A binder for this site on a Legionella phospholipid binding protein had to pair with the polar backbone at the edge of a β-sheet while covering the greasy side chains beside it. Valines and tyrosines shared this surface with lysines, which offer hydrocarbon stems to pack against but need water or a partner at their charged tips.

Target sequence: MRINLFRKLFLTMIFTLLMGCQGYNAAGGIFNFPLQSSDESLQAAVSETLRNHKLLRDAPLHVEVANGVVYLSGYVKTIRQSDTAAELAGKINGVKYVQNDIVVRK

Starting nanobody (VHH): EVQLVESGGGLVQPGGSLTLSCAASGSTFSDYNMAWYRQAPGKKRELVAGIYTSGDTLYMDSVKGRFTISRDNAKNSVYLQMNSLRAEDTAVYYCAATPKGQGYISPTSSYWGQGTLVTVSS

Predicted structure:
Amino acid sequence: MRINLFRKLFLTMIFTLLMGCQGYNAAGGIFNFPLQSSDESLQAAVSETLRNHKLLRDAPLHVEVANGVVYLSGYVKTIRQSDTAAELAGKINGVKYVQNDIVVRK
Amino acid sequence: EVQLVESGGGLVQPGGSLTLSCAASGSTFSDYNMAWYRQAPGKKRELVAGIYTSGDTLYMDSVKGRFTISRDNAKNSVYLQMNSLRAEDTAVYYCAATPKGQGYISPTSSYWGQGTLVTVSS
């Protein structure tokens, strides 16, 4: 689908962006609907935070979010890395609980 | 700092009910998110239910519809009503208090009670 075709269709369907719904996720893309972070927005924010932290960026970590609960899994080499991951995740606005299932192995 | 004392554990038949209580002392109870955790033999300690200073609640899927968490700030207490008990609910149950400043329940930032044993057995 060409972008120009989508623009023309959306001008006629001014109140609906059917193809755009998937393109406006997480970051609060649609004007009147996203008043707070969704689980997808939280998952992206937590994942980005862990990926950018120097202790964690090379660790194979996985993040899932459901109903404001963050589920952390994967592997780190130290308990400090595991605790740091859970602490950083919990500080993201909108997180209610962090289930830390990260495995610590040498 | 806060000190927590659990009570109400015991032996109950499958399908039965128990109410756990947790009394807090030493700090302003209304500033803590409260939670119940449990640890079965050979398993990791896991969250069961949480209640925030706002009164909002959180339940793990394994207990939704069967367990109810509540708090009474005037009595510095949190409760866990456990209904429709199953053998899988057998564990030591721990009360935990997390300072509300993070907006979440955190086991690594919590004060803990010593636990009360719940046994569900025929």

Numbering is sequential along each chain and follows no antibody scheme. All structures and changes in binding described here were computed from predicted interfaces, and none was measured.

At the start, the binder's CDR3 placed Y104, I105 and P107 along target G90, K96 and Y97. From CDR2, Y52 met target K96 and L58 met target V69, while framework L47 rested on target Y97.

## Trial 1: Y104V

Binder Y104, which lay against target G90 and K96, became valine. The mutation was expected to reduce affinity. The variant could not be placed reliably on the target, perhaps because a short, branched side chain could not span the surface that the ring had covered.

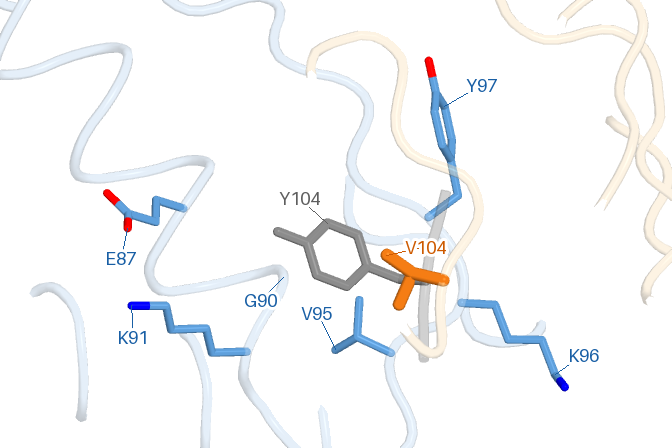
Y104V is shown near target G90, K96 and Y97, with the old side chain gray, the new one orange and target residues blue. Throughout, dashed lines are the polar contacts of just the one model drawn; the text follows the consensus of the predictions, so the two can differ.

## Trial 2: T108P

Proline replaced binder T108, a CDR3 residue with no consistent target contact. Predicted affinity fell, and the starting sequence remained the working design. No clear binding mode emerged. Proline restricts the backbone and removes an amide hydrogen, which may have distorted the loop.

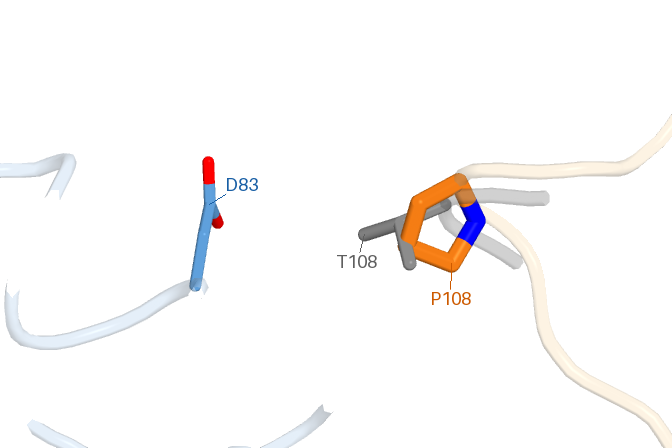
T108P is overlaid on the earlier design's pose, near target D83.

## Trial 3: Y52F

In CDR2, Y52F removed the hydroxyl from a ring that leaned on target K96 and hydrogen-bonded to its backbone. This was expected to enhance affinity greatly, and the variant became the working design.

F52 kept the packing against K96 without the hydrogen bond, and binder M60, in the framework, gained contacts with target V69 and Y71. A hydroxyl must shed water to bond at an interface, so this one may have contributed little while holding the binder in a less favorable position.

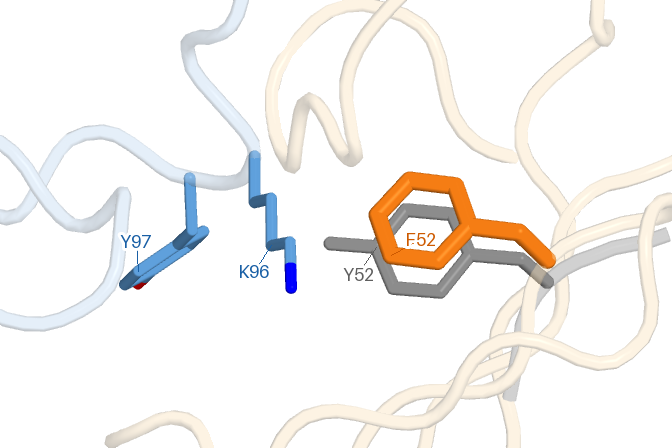
Y52F is shown beside target K96 and Y97.

## Trial 4: F52I, G103F and I105E

This trial changed binder F52, which touched target K96; G103, which grazed target V95; and I105, which paired with the K96 backbone and lay against target Y97. Together the mutations were expected to reduce affinity sharply. The complex was too uncertain to assign contacts. Burying glutamate against Y97 was one plausible cost, but its effect could not be separated from the others.

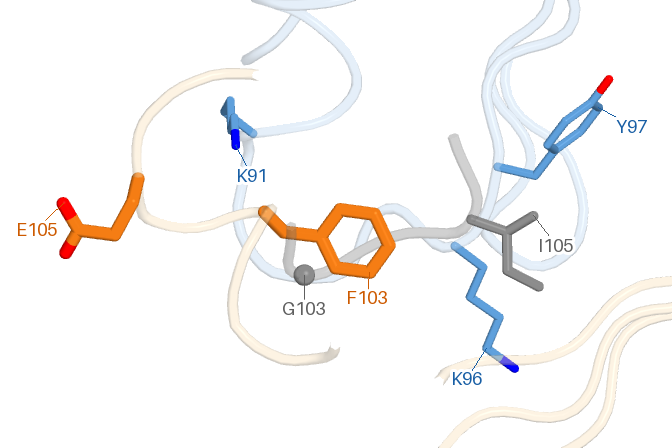
G103F and I105E are superimposed on the earlier pose, with target K91, K96 and Y97.

## Trial 5: L58D

Aspartate took the place of binder L58, the CDR2 residue covering target V69. A large loss of affinity was predicted, with no dependable placement of the binder. A short, charged side chain was probably a poor partner for valine, which cannot replace the water that a carboxylate gives up.

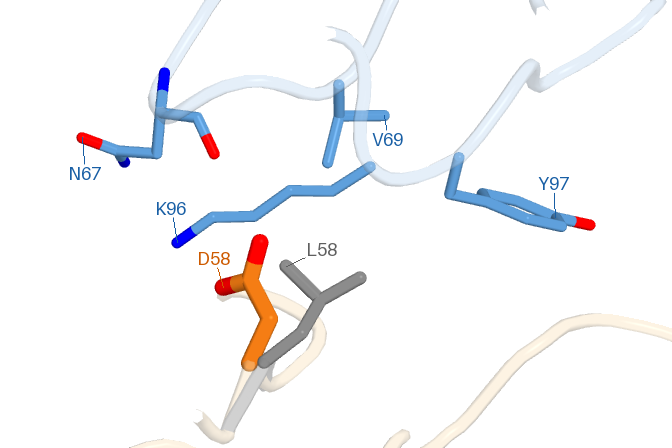
L58D is laid onto the earlier pose among target N67, V69, K96 and Y97.

## Trial 6: Q102D

Binder Q102, in CDR3, had no lasting contact with the target and was changed to aspartate. The change was expected to reduce affinity and was dropped. D102 made no lasting contact either, so the contacts did not explain the loss.

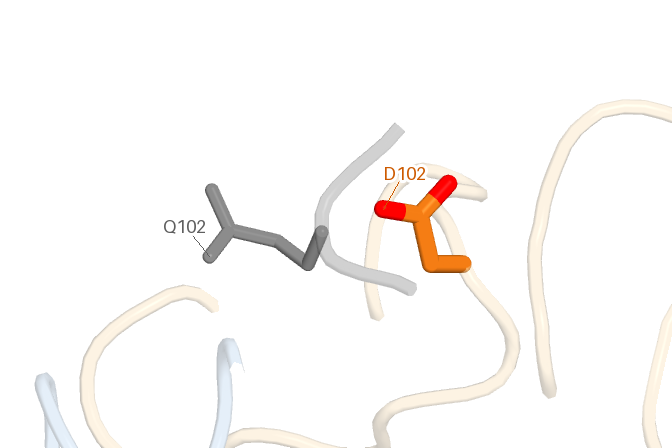
Q102D is shown with the old binder laid onto the new pose and no target residue close enough to draw.

## Trial 7: Q102R, T108S and S110A

Three binder CDR3 residues changed together, none of which had steadily touched the target. Expected affinity dropped steeply, and the bound arrangement became uncertain. An altered loop shape or the added positive charge could have contributed, but no single mutation could be blamed.

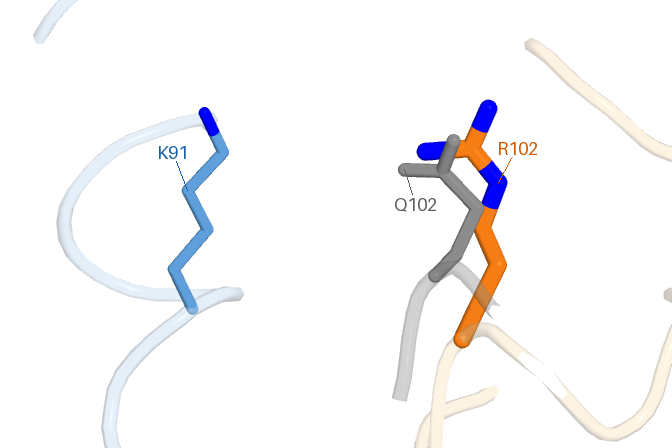
Q102R is shown with target K91.

## Trial 8: P107T

Binder P107, whose ring sat against target Y97, became threonine. This CDR3 mutation was expected to reduce affinity substantially. T107 did not maintain contact with the target, and binder M60 lost its contact with target Y71. Proline probably supplied both a nonpolar face for the aromatic ring and a backbone constraint that helped seat the binder.

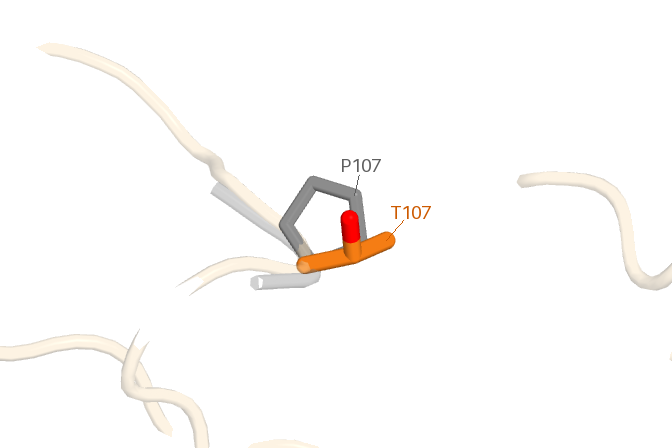
P107T is shown with the old binder superimposed on the new pose and no target residue within drawing range.

## Trial 9: T57N, G103N and Y104L

Before these mutations, binder T57 in CDR2 brushed target K96, and binder G103 brushed target V95. Y104 by then lay against target G90, K96 and V98. The combination was predicted to weaken binding greatly and gave no trustworthy complex. Losing the tyrosine was a likely contributor, given trial 1, although either asparagine could also have mattered.

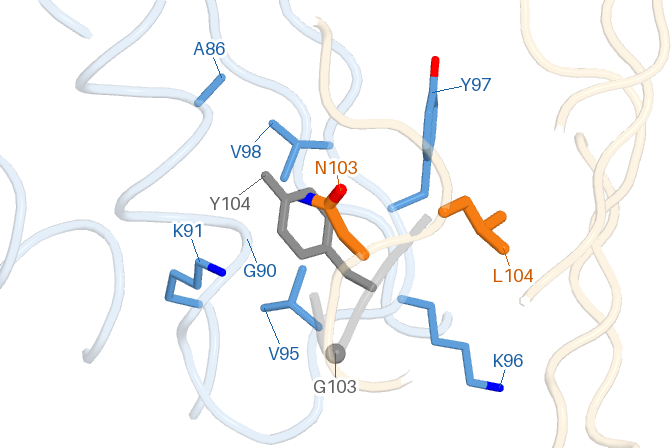
Y104L and G103N are overlaid on the earlier pose near target G90, V95, K96 and V98.

## Trial 10: Y104F

Y104F removed only the hydroxyl from the binder tyrosine contacting target G90, K96 and V98. A large reduction in affinity was expected, and the variant had no well-defined position on the target.

An aromatic ring alone was apparently insufficient here. The hydroxyl may have suited the polar surroundings, but no hydrogen bond had been identified for it. The same substitution thus had opposite predicted effects at binder positions 52 and 104.

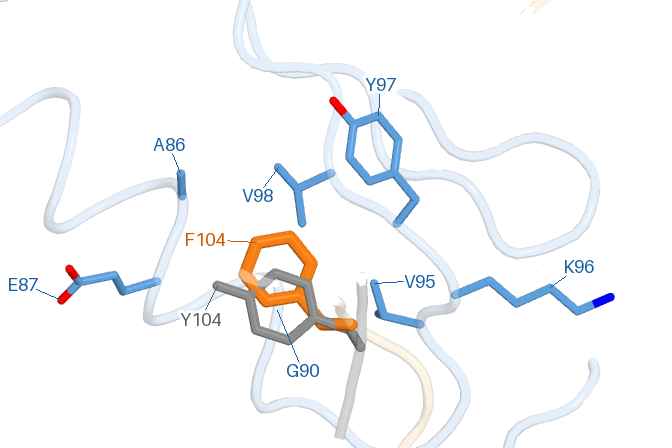
Y104F is shown among target A86, E87, G90, K96 and V98.

## Trial 11: G101D

Aspartate replaced binder G101, a CDR3 residue without a regular partner on the target. The mutation was expected to enhance affinity and joined Y52F in the working design. The new side chain found no regular partner either, leaving the gain unexplained by contacts. Replacing a flexible glycine may have favored the loop's bound shape.

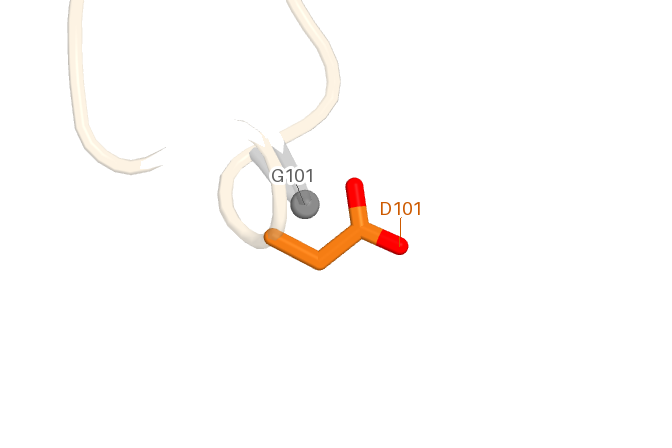
Binder G101D is shown with no target residue near enough to include.

## Trial 12: L58Y, Y104R and P107L

The mutations replaced binder L58, which met target V69; Y104, which met target G90, K96 and V98; and P107, which met target Y97. Predicted affinity was much lower than for the working design, and no reliable binding geometry remained. Changing three packing residues at once probably spoiled the fit, though their separate costs were unknown.

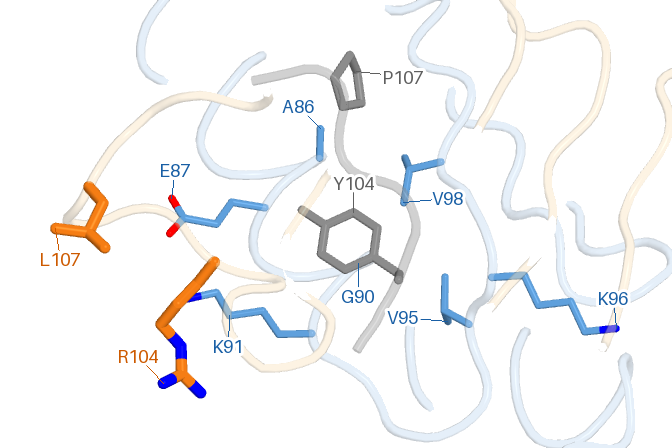
Y104R and P107L are laid onto the earlier pose near target E87, G90, K91, K96 and V98.

## Trial 13: I105Y

Tyrosine was substituted for binder I105, which shared a backbone hydrogen bond with target K96 and rested against target Y97. This was expected to reduce affinity severely, and the new contacts could not be established. Tyrosine can make the same backbone bond, but its larger ring may have crowded Y97 and pushed the backbones apart.

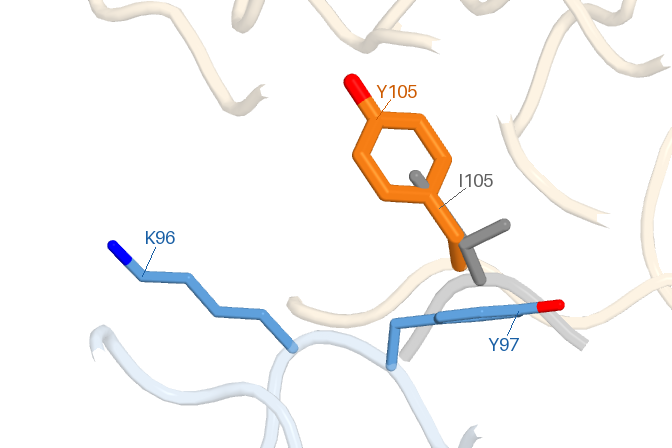
I105Y is shown next to target K96 and Y97.

## Trial 14: N33L, Q102I and T108S

Binder N33 in CDR1 changed along with Q102 and T108 in CDR3, and none had been in persistent contact with the target. The set was expected to enhance affinity, so all three entered the working design.

The new residues also lacked persistent contacts, but binder M60 now reached target Y97. The added nonpolar side chains may have adjusted packing within the binder. No mutation could be credited individually, and T108S had also been part of the unfavorable combination in trial 7.

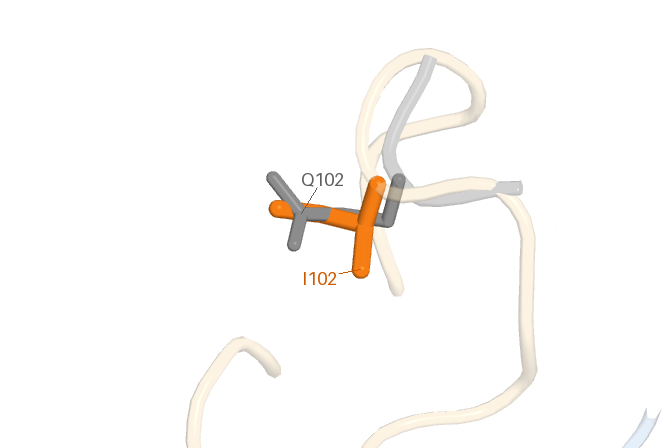
Q102I is shown with no target residue close enough to appear.

## Trial 15: L58Y

Binder L58, now touching both target V69 and K96, was changed to tyrosine on its own. Modelled affinity declined sharply, and the binder's placement became doubtful. Together with L58D, this suggested a space suited to a medium-sized aliphatic side chain, with little tolerance for a negative charge or a bulky ring.

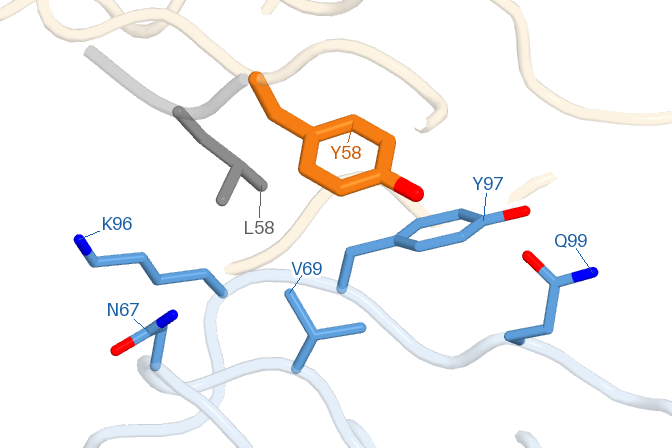
L58Y is shown among target N67, V69, K96, Y97 and Q99.

## Trial 16: T98Q, P99G and I105F

In the binder's CDR3, T98 and P99 had no stable target contacts, whereas I105 bonded to the target K96 backbone and touched Y97. Mutating all three was expected to reduce affinity greatly, and the working design was retained.

F105 kept the backbone bond but lost the packing against Y97, and binder Y104 lost contact with target V98. Binder L47 gained a backbone hydrogen bond to Y97, which apparently did not compensate. A poorly fitting ring would agree with trial 13, although T98Q or the flexibility of P99G could also have shifted the loop.

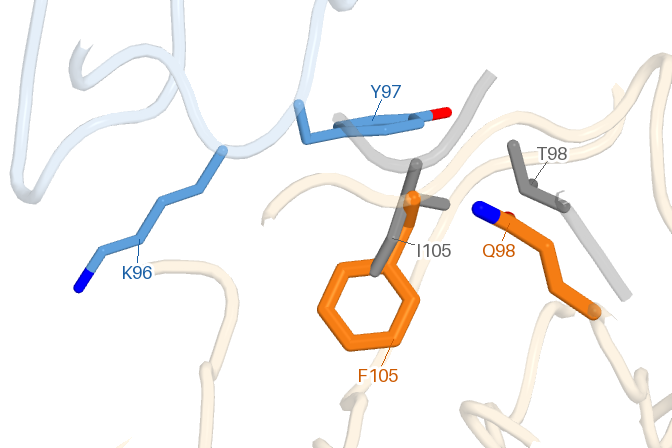
I105F and T98Q are shown with target K96 and Y97.

## The final design and what the site favored

The best design carried N33L, Y52F, G101D, Q102I and T108S. Its predicted affinity was much higher than that of the start, and its interface was modelled with confidence.

Final sequence: EVQLVESGGGLVQPGGSLTLSCAASGSTFSDYLMAWYRQAPGKKRELVAGIFTSGDTLYMDSVKGRFTISRDNAKNSVYLQMNSLRAEDTAVYYCAATPKDIGYISPSSSYWGQGTLVTVSS

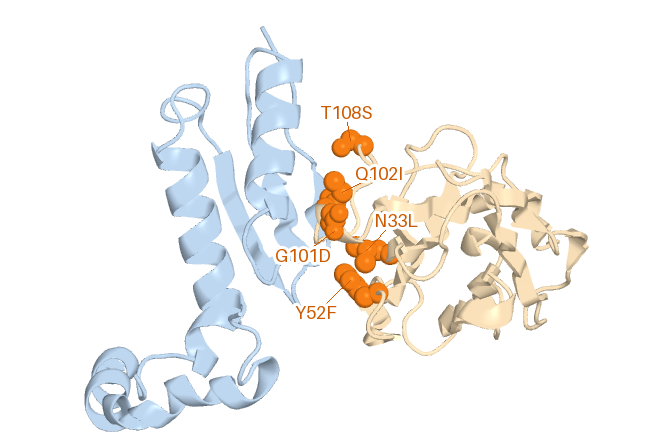
The final complex is shown with the target pale blue, the binder pale orange and the side chains that differ from the start as orange spheres.

The predictions favored a binder built around target K96 and Y97. In CDR3, this meant isoleucine at 105 to pair with the K96 backbone and fit against Y97, proline at 107 against the same ring, and tyrosine with its hydroxyl at 104 over target G90, K96 and V98. In CDR2, they favored phenylalanine at 52 beside K96 and leucine at 58 across V69 and K96. The framework also took part, with L47 on target Y97, M60 on target V69 and Y97, and K44 in a salt bridge with target D101, although these binder positions were never varied.

The predictions disfavored aspartate or tyrosine at binder position 58, aromatic rings at 105, proline at 108, and every tested replacement of Y104 or P107. Apart from Y52F, the predicted gains came from loop positions without direct, sustained target contact. Other changes at such positions lowered expected affinity, so they could not be treated as free to vary.